The target is a RelE/ParE family toxin from a type II toxin-antitoxin system of Streptomycetaceae.

Target sequence: MSYRVQYTNQAEDGLKPLSAAQIRTFKNAVDSSIGRDPYSSGSSQVGNDRDRREATVSGVFVRYTVSAGVLVVTVTRTVAW

Starting nanobody, numbered sequentially rather than by an antibody scheme: EVQLVESGGGVVQPGRSLRLSCAASGFTISDYTMHWVRQAPGKGLEWIGNINKDGYKTYNPSLKSLVTISRDDSTNTLYLQMNSLRAEDTAIYYCARLWDDWDGKIYWGKGTLVTVSS

Predicted complex (target, then binder):
Amino acid sequence: MSYRVQYTNQAEDGLKPLSAAQIRTFKNAVDSSIGRDPYSSGSSQVGNDRDRREATVSGVFVRYTVSAGVLVVTVTRTVAW
Amino acid sequence: EVQLVESGGGVVQPGRSLRLSCAASGFTISDYTMHWVRQAPGKGLEWIGNINKDGYKTYNPSLKSLVTISRDDSTNTLYLQMNSLRAEDTAIYYCARLWDDWDGKIYWGKGTLVTVSS
């Protein structure tokens, strides 16, 4: 069961250093990793909330929240170096 | 106050190895994902890798065989081991801590210069 991944405006702003092709590659990689299992190894929780998480995908550092009841991941922040 | 201080840079010959240090104060490094980033002269930032609070390490694929990130929690210090250095590895190397729970601030060190002479 795959999660639907969505991005806040703040998360989209963090991707601006990337080209359109790089963003497409990144979002596909998020879908196939975080979207398939938002709790897998390489992801760690932020603070005491298991559903607030951070990880690195394709060299982009992300923070996201998990809404497991509706199978949605919301990417709230990104850093593309 | 959060501070990050990189050290260990200098002039090295191609093919040699070098270990950089990042001394952290004002926070416990094992509570955060810690990053290494470099900037070659006239170039943009290049992400090297990170180590998350569980100790999981992620690297830039183009550098993965050449670098190792580690940390020493007893000295609150982050390390970058670099092997088989080349002229293109000449850069200022920075450690960084991103976001805490309460704000979006990025904390940077002042950097340490590595020059690989060839």
């Amino acid at each position: 069961m795959s999660y639907r991944v969505q991005y806040t405006n703040q998360a989209e702003d963090g991707l601006k250093p990337l080209s359109a092709a790089q963003i497409r590659t990144f979002k596909n990689a998020v879908d196939s990793s975080i979207g398939r299992d938002p709790y897998s190894s390489g992801s760690s929780q932020v603070g005491n909330d298991r559903d607030r998480r951070e990880a690195t995908v394709s060299g982009v550092f992300v923070r996201y929240t998990v809404s497991a009841g509706v199978l949605v991941v919301t990417v709230t922040r990104t850093v593309a170096w | 106050e959060v501070q990050l201080v990189e050290s260990g840079g200098g002039v090295v010959q191609p093919g040699r190895s070098l270990r950089l240090s990042c001394a952290a104060s004002g926070f416990t490094i094992s509570d955060y994902t810690m990053h290494w980033v470099r900037q070659a002269p006239g170039k943009g930032l290049e992400w090297i890798g990170n180590i998350n609070k569980d100790g999981y390490k992620t690297y830039n694929p183009s550098l993965k065989s050449l670098v190792t990130i580690s940390r020493d929690d007893s000295t609150n210090t982050l390390y970058l081991q670099m092997n088989s250095l080349r002229a293109e590895d000449t850069a200022i190397y920075y450690c960084a801590r991103l976001w805490d729970d309460w704000d979006g601030k990025i904390y940077w060190g002042k950097g340490t210069l590595v020059t690989v002479s060839s």

All structures and binding effects described here are computed, not measured.

With lysine in place of the binder's Thr33 (CDR1), serine in place of Asn52 (CDR2) and arginine in place of Asp101 (CDR3), does it gain or lose predicted affinity? It loses a great deal, so the starting design remains the parent sequence, the best so far on which each step builds. Thr33 hydrogen-bonds to target Glu54 and rests against target Phe61, while the other two residues hardly reach the target. The variant cannot be placed reliably, leaving the cause uncertain.

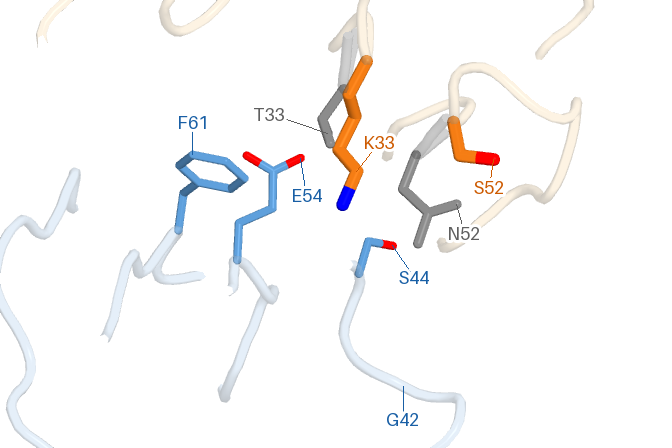
Lysine in place of Thr33 and serine in place of Asn52, with old side chains gray, new ones orange and target Gly42, Ser44, Glu54 and Phe61 blue. Dashes in these pictures mark polar contacts in a single prediction; the text follows the consensus of the predictions, so the two can differ.

In what direction, if any, would alanine in place of Thr33, phenylalanine in place of Asn52 and asparagine in place of Asp54 move predicted binding? Upward, and this becomes the parent sequence. Ala33 gives up a hydrogen bond, but in CDR2 the Phe52 ring lies against target Ser44, Glu54, Ala55 and Phe61. Binder Asn54 hydrogen-bonds to target Ser41, Ser43 and Ser44. Better filling by the ring and an amide able to donate hydrogen bonds probably help, though neither is tested alone.

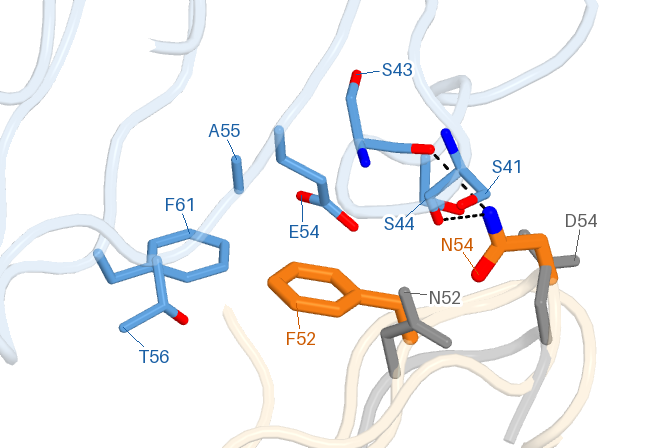
Phenylalanine in place of Asn52 and asparagine in place of Asp54, with target Ser41, Ser43, Ser44, Glu54 and Phe61.

Would prolines in place of Leu98 and Trp99, in CDR3, be a gain or a loss for modelled binding? A loss. Leu98 touches target Phe61, Val79 and Trp81, whereas the shorter proline reaches only Phe61. Pro99 preserves a backbone hydrogen bond to target Arg63. Elsewhere, binder Thr58 leaves target Thr56 and binder Asp101 loses its salt bridge to target Arg52, which may outweigh new packing by binder Trp102 and Ile106.

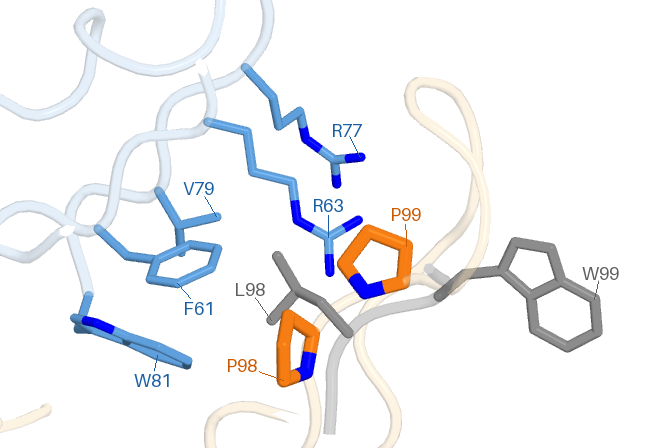
Prolines in place of Leu98 and Trp99, with target Phe61, Arg63, Val79 and Trp81.

Do serine in place of Lys53 (CDR2), proline in place of Trp99 and aspartate in place of Trp102 (CDR3) make this a weaker binder? Yes, far weaker in the prediction. Lys53 donates a hydrogen bond to the backbone of target Gly47, which serine seems too short to reach. Pro99 keeps the backbone bond to target Arg63, and neither residue at binder position 102 makes a lasting contact.

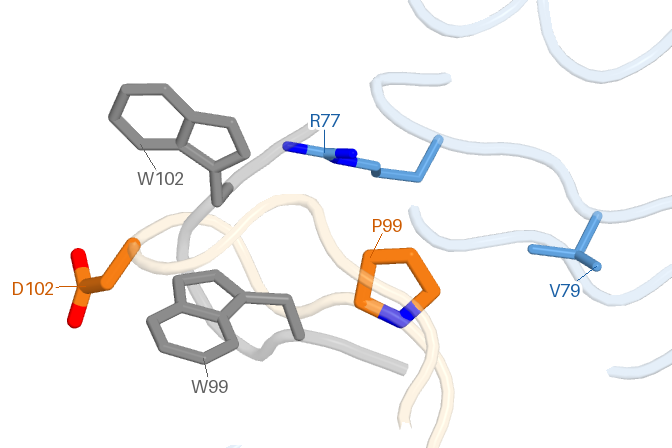
Proline in place of Trp99 and aspartate in place of Trp102, with target Arg77 and Val79 and the old binder laid onto the new pose.

True or false: relative to the parent sequence, tyrosine in place of Phe52 and aspartate in place of Tyr56, both in CDR2, would favor binding? False; they are predicted to disfavor it strongly. No dependable complex emerges. The added hydroxyl may fit poorly where Phe52 sits, and aspartate removes the ring that covers target Gly42, but both explanations are conjecture.

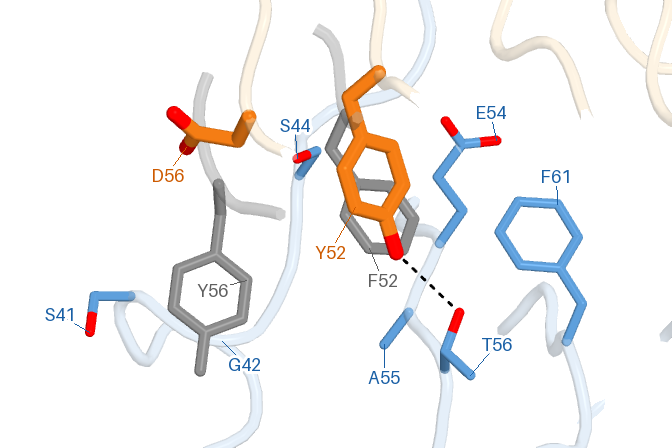
Tyrosine in place of Phe52 and aspartate in place of Tyr56, with target Gly42, Ser44, Glu54 and Phe61.

Does a variant with serine in place of Lys53 and aspartates in place of Thr58 (CDR2) and Trp102 gain or lose affinity? It loses predicted affinity. Ser53 hydrogen-bonds to target Ser44 instead of Gly47. Asp58 still touches target Thr56 but no longer hydrogen-bonds to it, and Asp102 finds no stable partner. The altered CDR2 bonds are the likeliest cost.

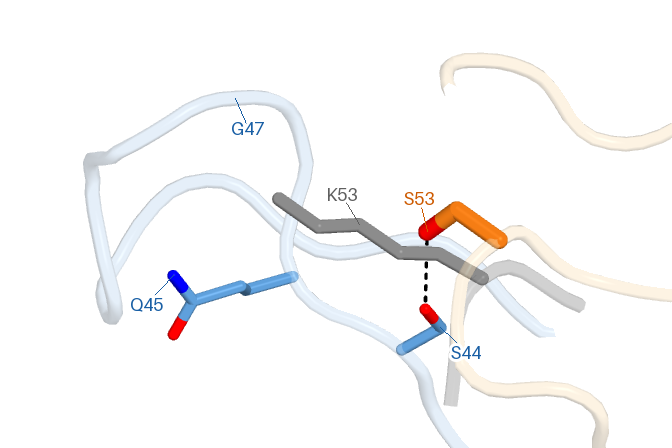
Serine in place of Lys53, with target Ser44, Gln45 and Gly47.

Which way, if at all, would just proline in place of Trp99 and aspartate in place of Trp102 move computed binding? Upward, and both are carried forward. Asp102 now forms salt bridges with target Arg52 and Arg63, a hydrogen bond to Thr76 and backbone bonds to Gln10 and Arg77. A carboxylate suits this arginine-rich patch, and Pro99 may help by stiffening the loop. The same pair fared badly when Ser53 came with it, which isolates the value of the binder's Lys53.

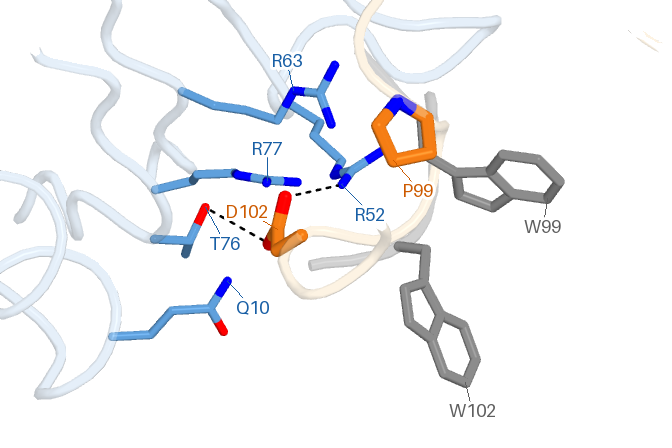
Aspartate in place of Trp102 and proline in place of Trp99, with target Gln10, Arg52, Arg63, Thr76 and Arg77 and the old binder laid onto the new pose.

Would glutamate in place of Lys53 and valine in place of Ala96, at the base of CDR3, be a gain or a loss? A large predicted loss. Glu53 cannot donate the bond to target Gly47, and it brings a negative charge close to target Glu54, so repulsion is plausible. Val96 only grazes target Trp81, against which alanine sits well, and binder Asn54 loses bonds to target Ser43 and Ser44.

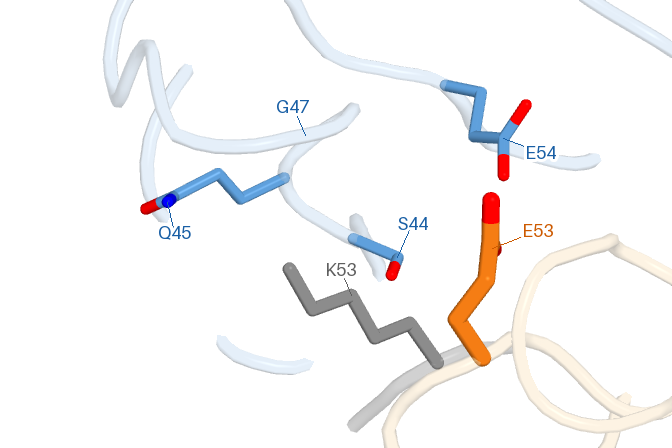
Glutamate in place of Lys53, with target Ser44, Gln45, Gly47 and Glu54.

Do aspartate in place of Asn54, threonine in place of Tyr56 and tyrosine in place of Leu98 weaken the binder? Yes, modelled binding is much weaker. These replacements remove the amide and ring that hold the target's Ser41 to Ser44 loop, and add bulk beside target Phe61 and Trp81. Without a trustworthy structure for the variant, the blame cannot be divided.

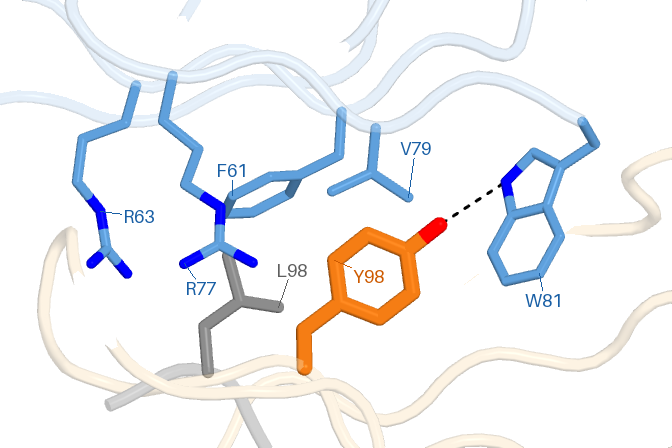
Tyrosine in place of Leu98, with target Phe61, Arg77 and Trp81.

True or false: threonine in place of Ala33, asparagine in place of Phe52 and threonine in place of Lys53 would favor binding? False; computed binding falls sharply. Thr33 recovers its hydrogen bond to target Glu54, but Asn52 retains only target Ser44 from the surface the ring covered, and Thr53 loses the bond to target Gly47. The CDR1 gain apparently cannot repay the CDR2 losses.

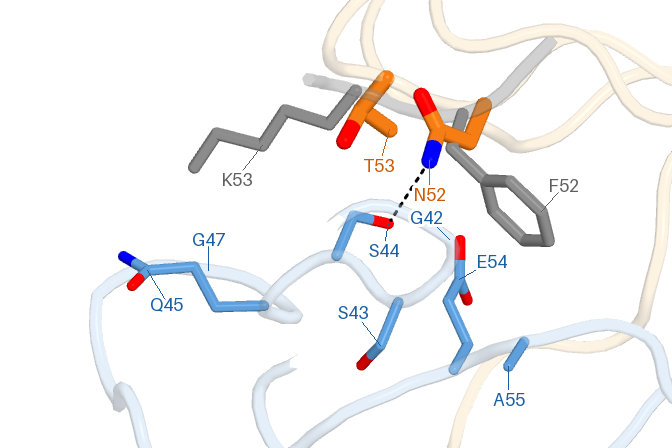
Asparagine in place of Phe52 and threonine in place of Lys53, with target Ser44, Gly47, Glu54 and Ala55.

With tyrosine in place of Leu98, aspartate in place of Pro99 and glutamate in place of Asp102, does the binder gain or lose affinity? It is predicted to lose affinity. Tyr98 adds a hydrogen bond to target Arg77, but Asp99 loses the backbone bond to target Arg63, and Glu102 keeps none of aspartate's contacts. Negative charge alone seems insufficient here; side-chain length or loop shape probably matters too.

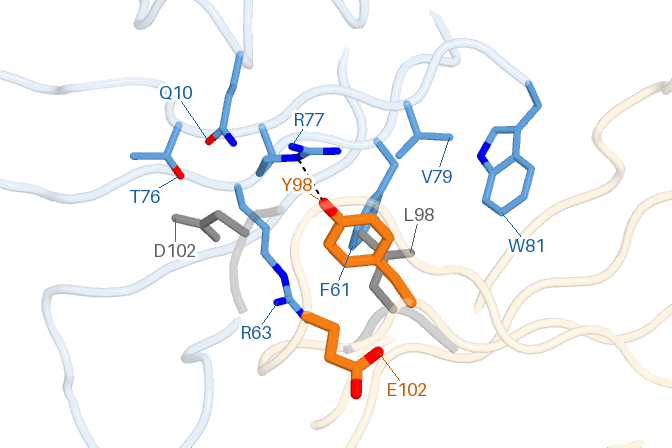
Tyrosine in place of Leu98 and glutamate in place of Asp102, with target Phe61, Arg63, Thr76 and Arg77.

In what direction, if any, would tryptophan in place of His35 (CDR1), histidine in place of Asn50 (CDR2) and glutamate in place of Asp100 (CDR3) move predicted binding? Steeply downward. His35 nestles against target Phe61 and Trp81, where tryptophan may be too large. Asn50 only brushes target Thr56, and Asp100 makes backbone bonds to target Arg52 and Arg63. The variant's placement is too uncertain to confirm any crowding.

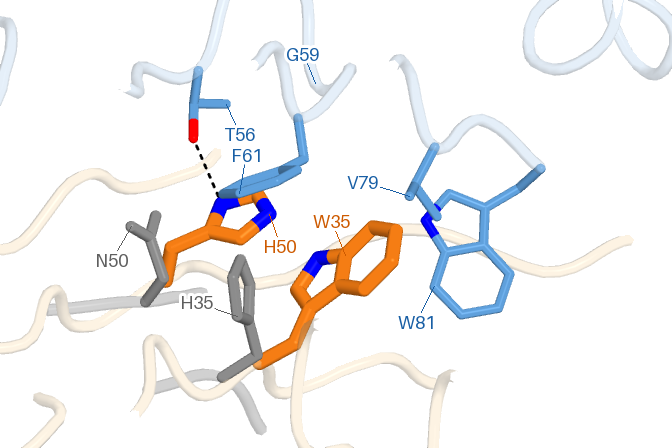
Tryptophan in place of His35 and histidine in place of Asn50, with target Thr56, Phe61 and Trp81.

Would glycine in place of Lys53, glutamine in place of Thr58 and valine in place of Ala96 be a gain or a loss? A heavy loss in expected binding. Gln58 still hydrogen-bonds to target Thr56, now at its backbone, and Val96 touches target Trp81. The likelier trouble is that Gly53 holds nothing, while neighboring Asn54 loses bonds to target Ser43 and Ser44.

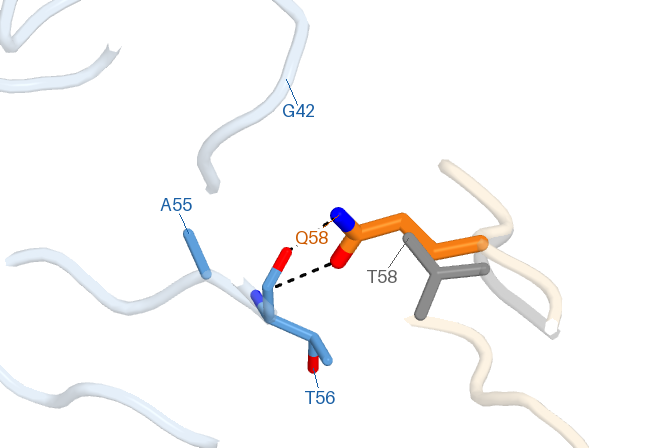
Glutamine in place of Thr58, with target Gly42, Ala55 and Thr56.

Do proline in place of Leu98, serine in place of Asp103 and glutamate in place of Lys105, all in CDR3, make this a weaker binder? No, a stronger one by prediction, and it becomes the parent sequence. The contacts do not explain why. Pro98 keeps only target Phe61, Ser103 skims target Gln10 and Arg77 as aspartate did, and position 105 stays unengaged. Pro98 also appeared in a losing step, so either its effect depends on context or its companions supply the gain.

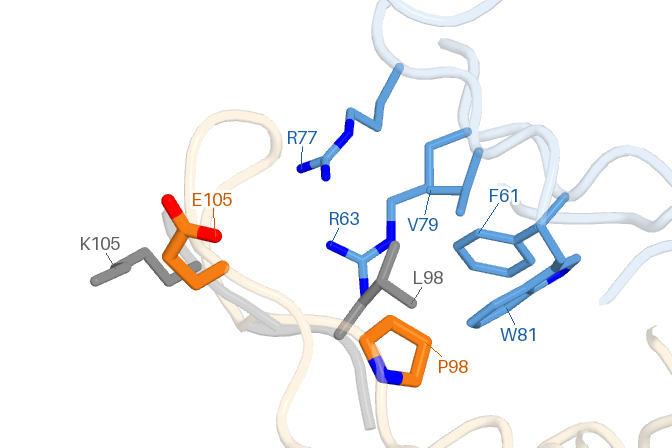
Proline in place of Leu98 and glutamate in place of Lys105, with target Phe61, Arg77 and Trp81.

True or false: valine in place of Phe52, tryptophan in place of Ala96 and methionine in place of Pro98 would favor binding? False; modelled binding is far worse. Trp96 stays against target Trp81, and Met98 extends to target Val79 and Trp81. However, the small Val52 abandons nearly all the ring's contacts, and binder Lys53 and Asn54 lose their bonds to the target backbone, suggesting that CDR2 has loosened.

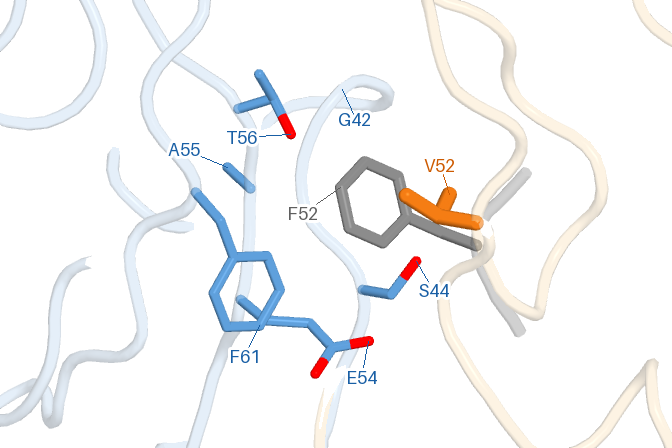
Valine in place of Phe52, with target Ser44, Glu54, Ala55, Thr56 and Phe61.

Does a variant with methionine in place of His35, tyrosine in place of Phe52 and phenylalanine in place of Ala96 gain or lose affinity? Its computed affinity drops greatly. Met35 keeps histidine's partners, and Phe96 adds target Val79. Tyr52 hydrogen-bonds to the backbone of target Thr56 but packs only against Ala55, and binder Asp102 loses its salt bridge to target Arg63. Accommodating the hydroxyl or the added bulk may shift the binder.

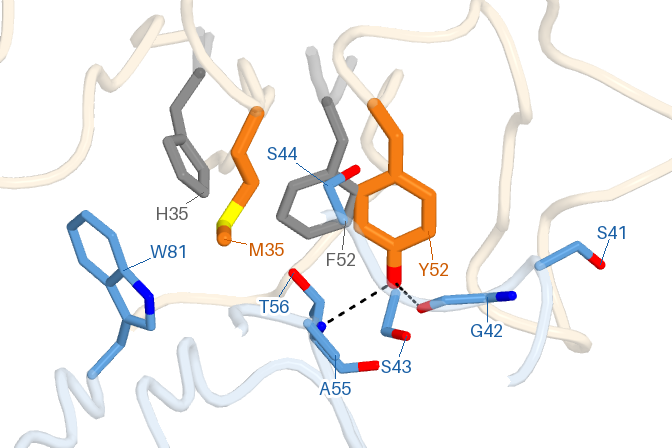
Tyrosine in place of Phe52 and methionine in place of His35, with target Ala55, Thr56 and Trp81.

Which way, if at all, would methionine in place of Phe52, serine in place of Tyr56 and glutamine in place of Asp100 move predicted binding? Far downward. Met52 contacts only target Glu54, and Ser56 trades ring packing for a hydrogen bond to the backbone of target Ser41. Gln100 keeps the backbone bond to target Arg63 but not Arg52. Flexible or small side chains seem poor substitutes for the flat CDR2 rings.

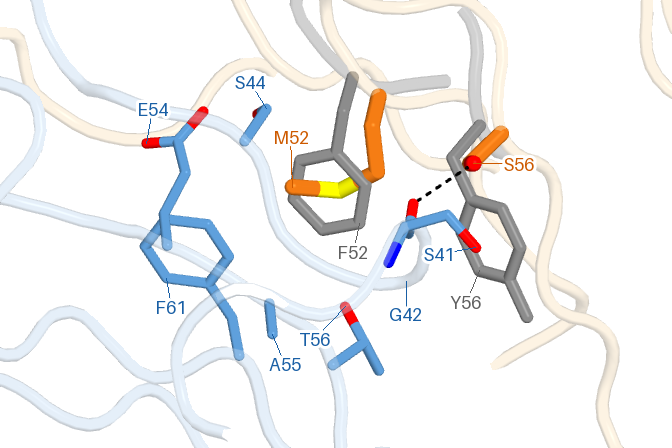
Methionine in place of Phe52 and serine in place of Tyr56, with target Ser41, Gly42, Glu54 and Phe61.

Would asparagine in place of Phe52, serine in place of Lys53 and aspartate in place of Ser103 be a gain or a loss? A large loss in modelled binding. Asn52 and Ser53 find hydrogen bonds to target Gly42 and Ser44, respectively, but these apparently cannot match the ring's broad packing and lysine's reach to target Gly47. Binder position 103 remains at the margin of the interface.

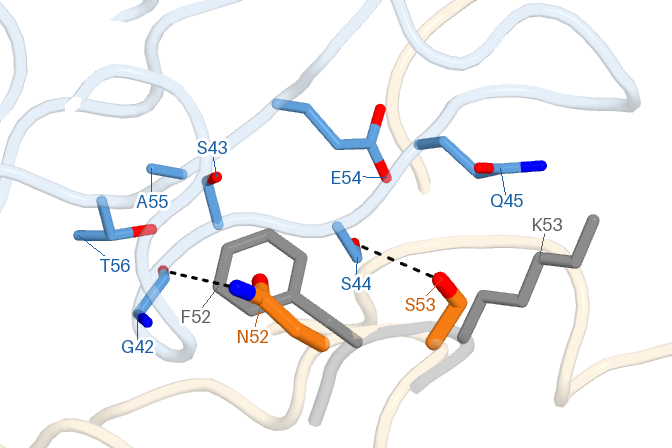
Asparagine in place of Phe52 and serine in place of Lys53, with target Gly42, Ser44 and Glu54.

The best design overall carries Ala33, Phe52, Asn54, Pro98, Pro99, Asp102, Ser103 and Glu105. It is predicted to bind far better than the starting nanobody, with a confidently modelled interface.

Its sequence: EVQLVESGGGVVQPGRSLRLSCAASGFTISDYAMHWVRQAPGKGLEWIGNIFKNGYKTYNPSLKSLVTISRDDSTNTLYLQMNSLRAEDTAIYYCARPPDDDSGEIYWGKGTLVTVSS

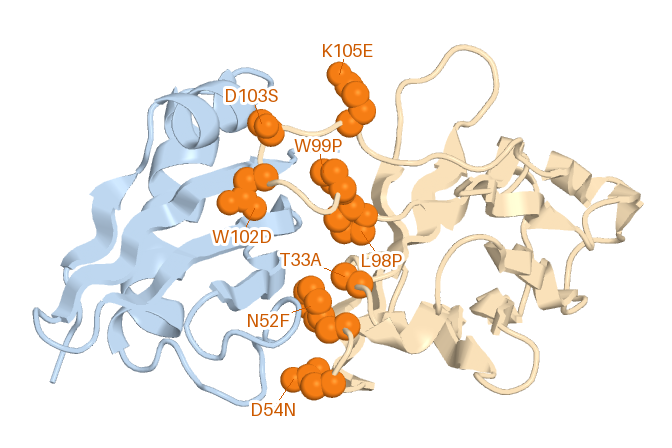
The whole final complex, with the target pale blue, the binder pale orange and side chains that differ from the start as orange spheres.

The predictions favor a binder that holds three neighboring parts of this target. For the target's Ser41 to Gly47 loop and the strand around Glu54, they favor a CDR2 with phenylalanine at 52 for broad packing, a long lysine at 53, a hydrogen-bonding asparagine at 54 and a tyrosine ring at 56. For target Arg52, Arg63 and Arg77, they favor aspartate at binder position 102, accompanied by proline at 99 and backbone hydrogen bonds from CDR3. Around target Phe61 and Trp81, they favor keeping the binder's His35, compact Ala96 and Pro98, and hydrophobic Val37, Trp47, Ile106 and Trp108.

The predictions argue against a short or acidic residue at binder position 53, against exchanging Phe52 even for tyrosine, against removing the ring at 56, and against extra bulk at 35 or 96. Most of these warnings rest on replacements made in groups, and the case for Lys53 over serine is the most direct.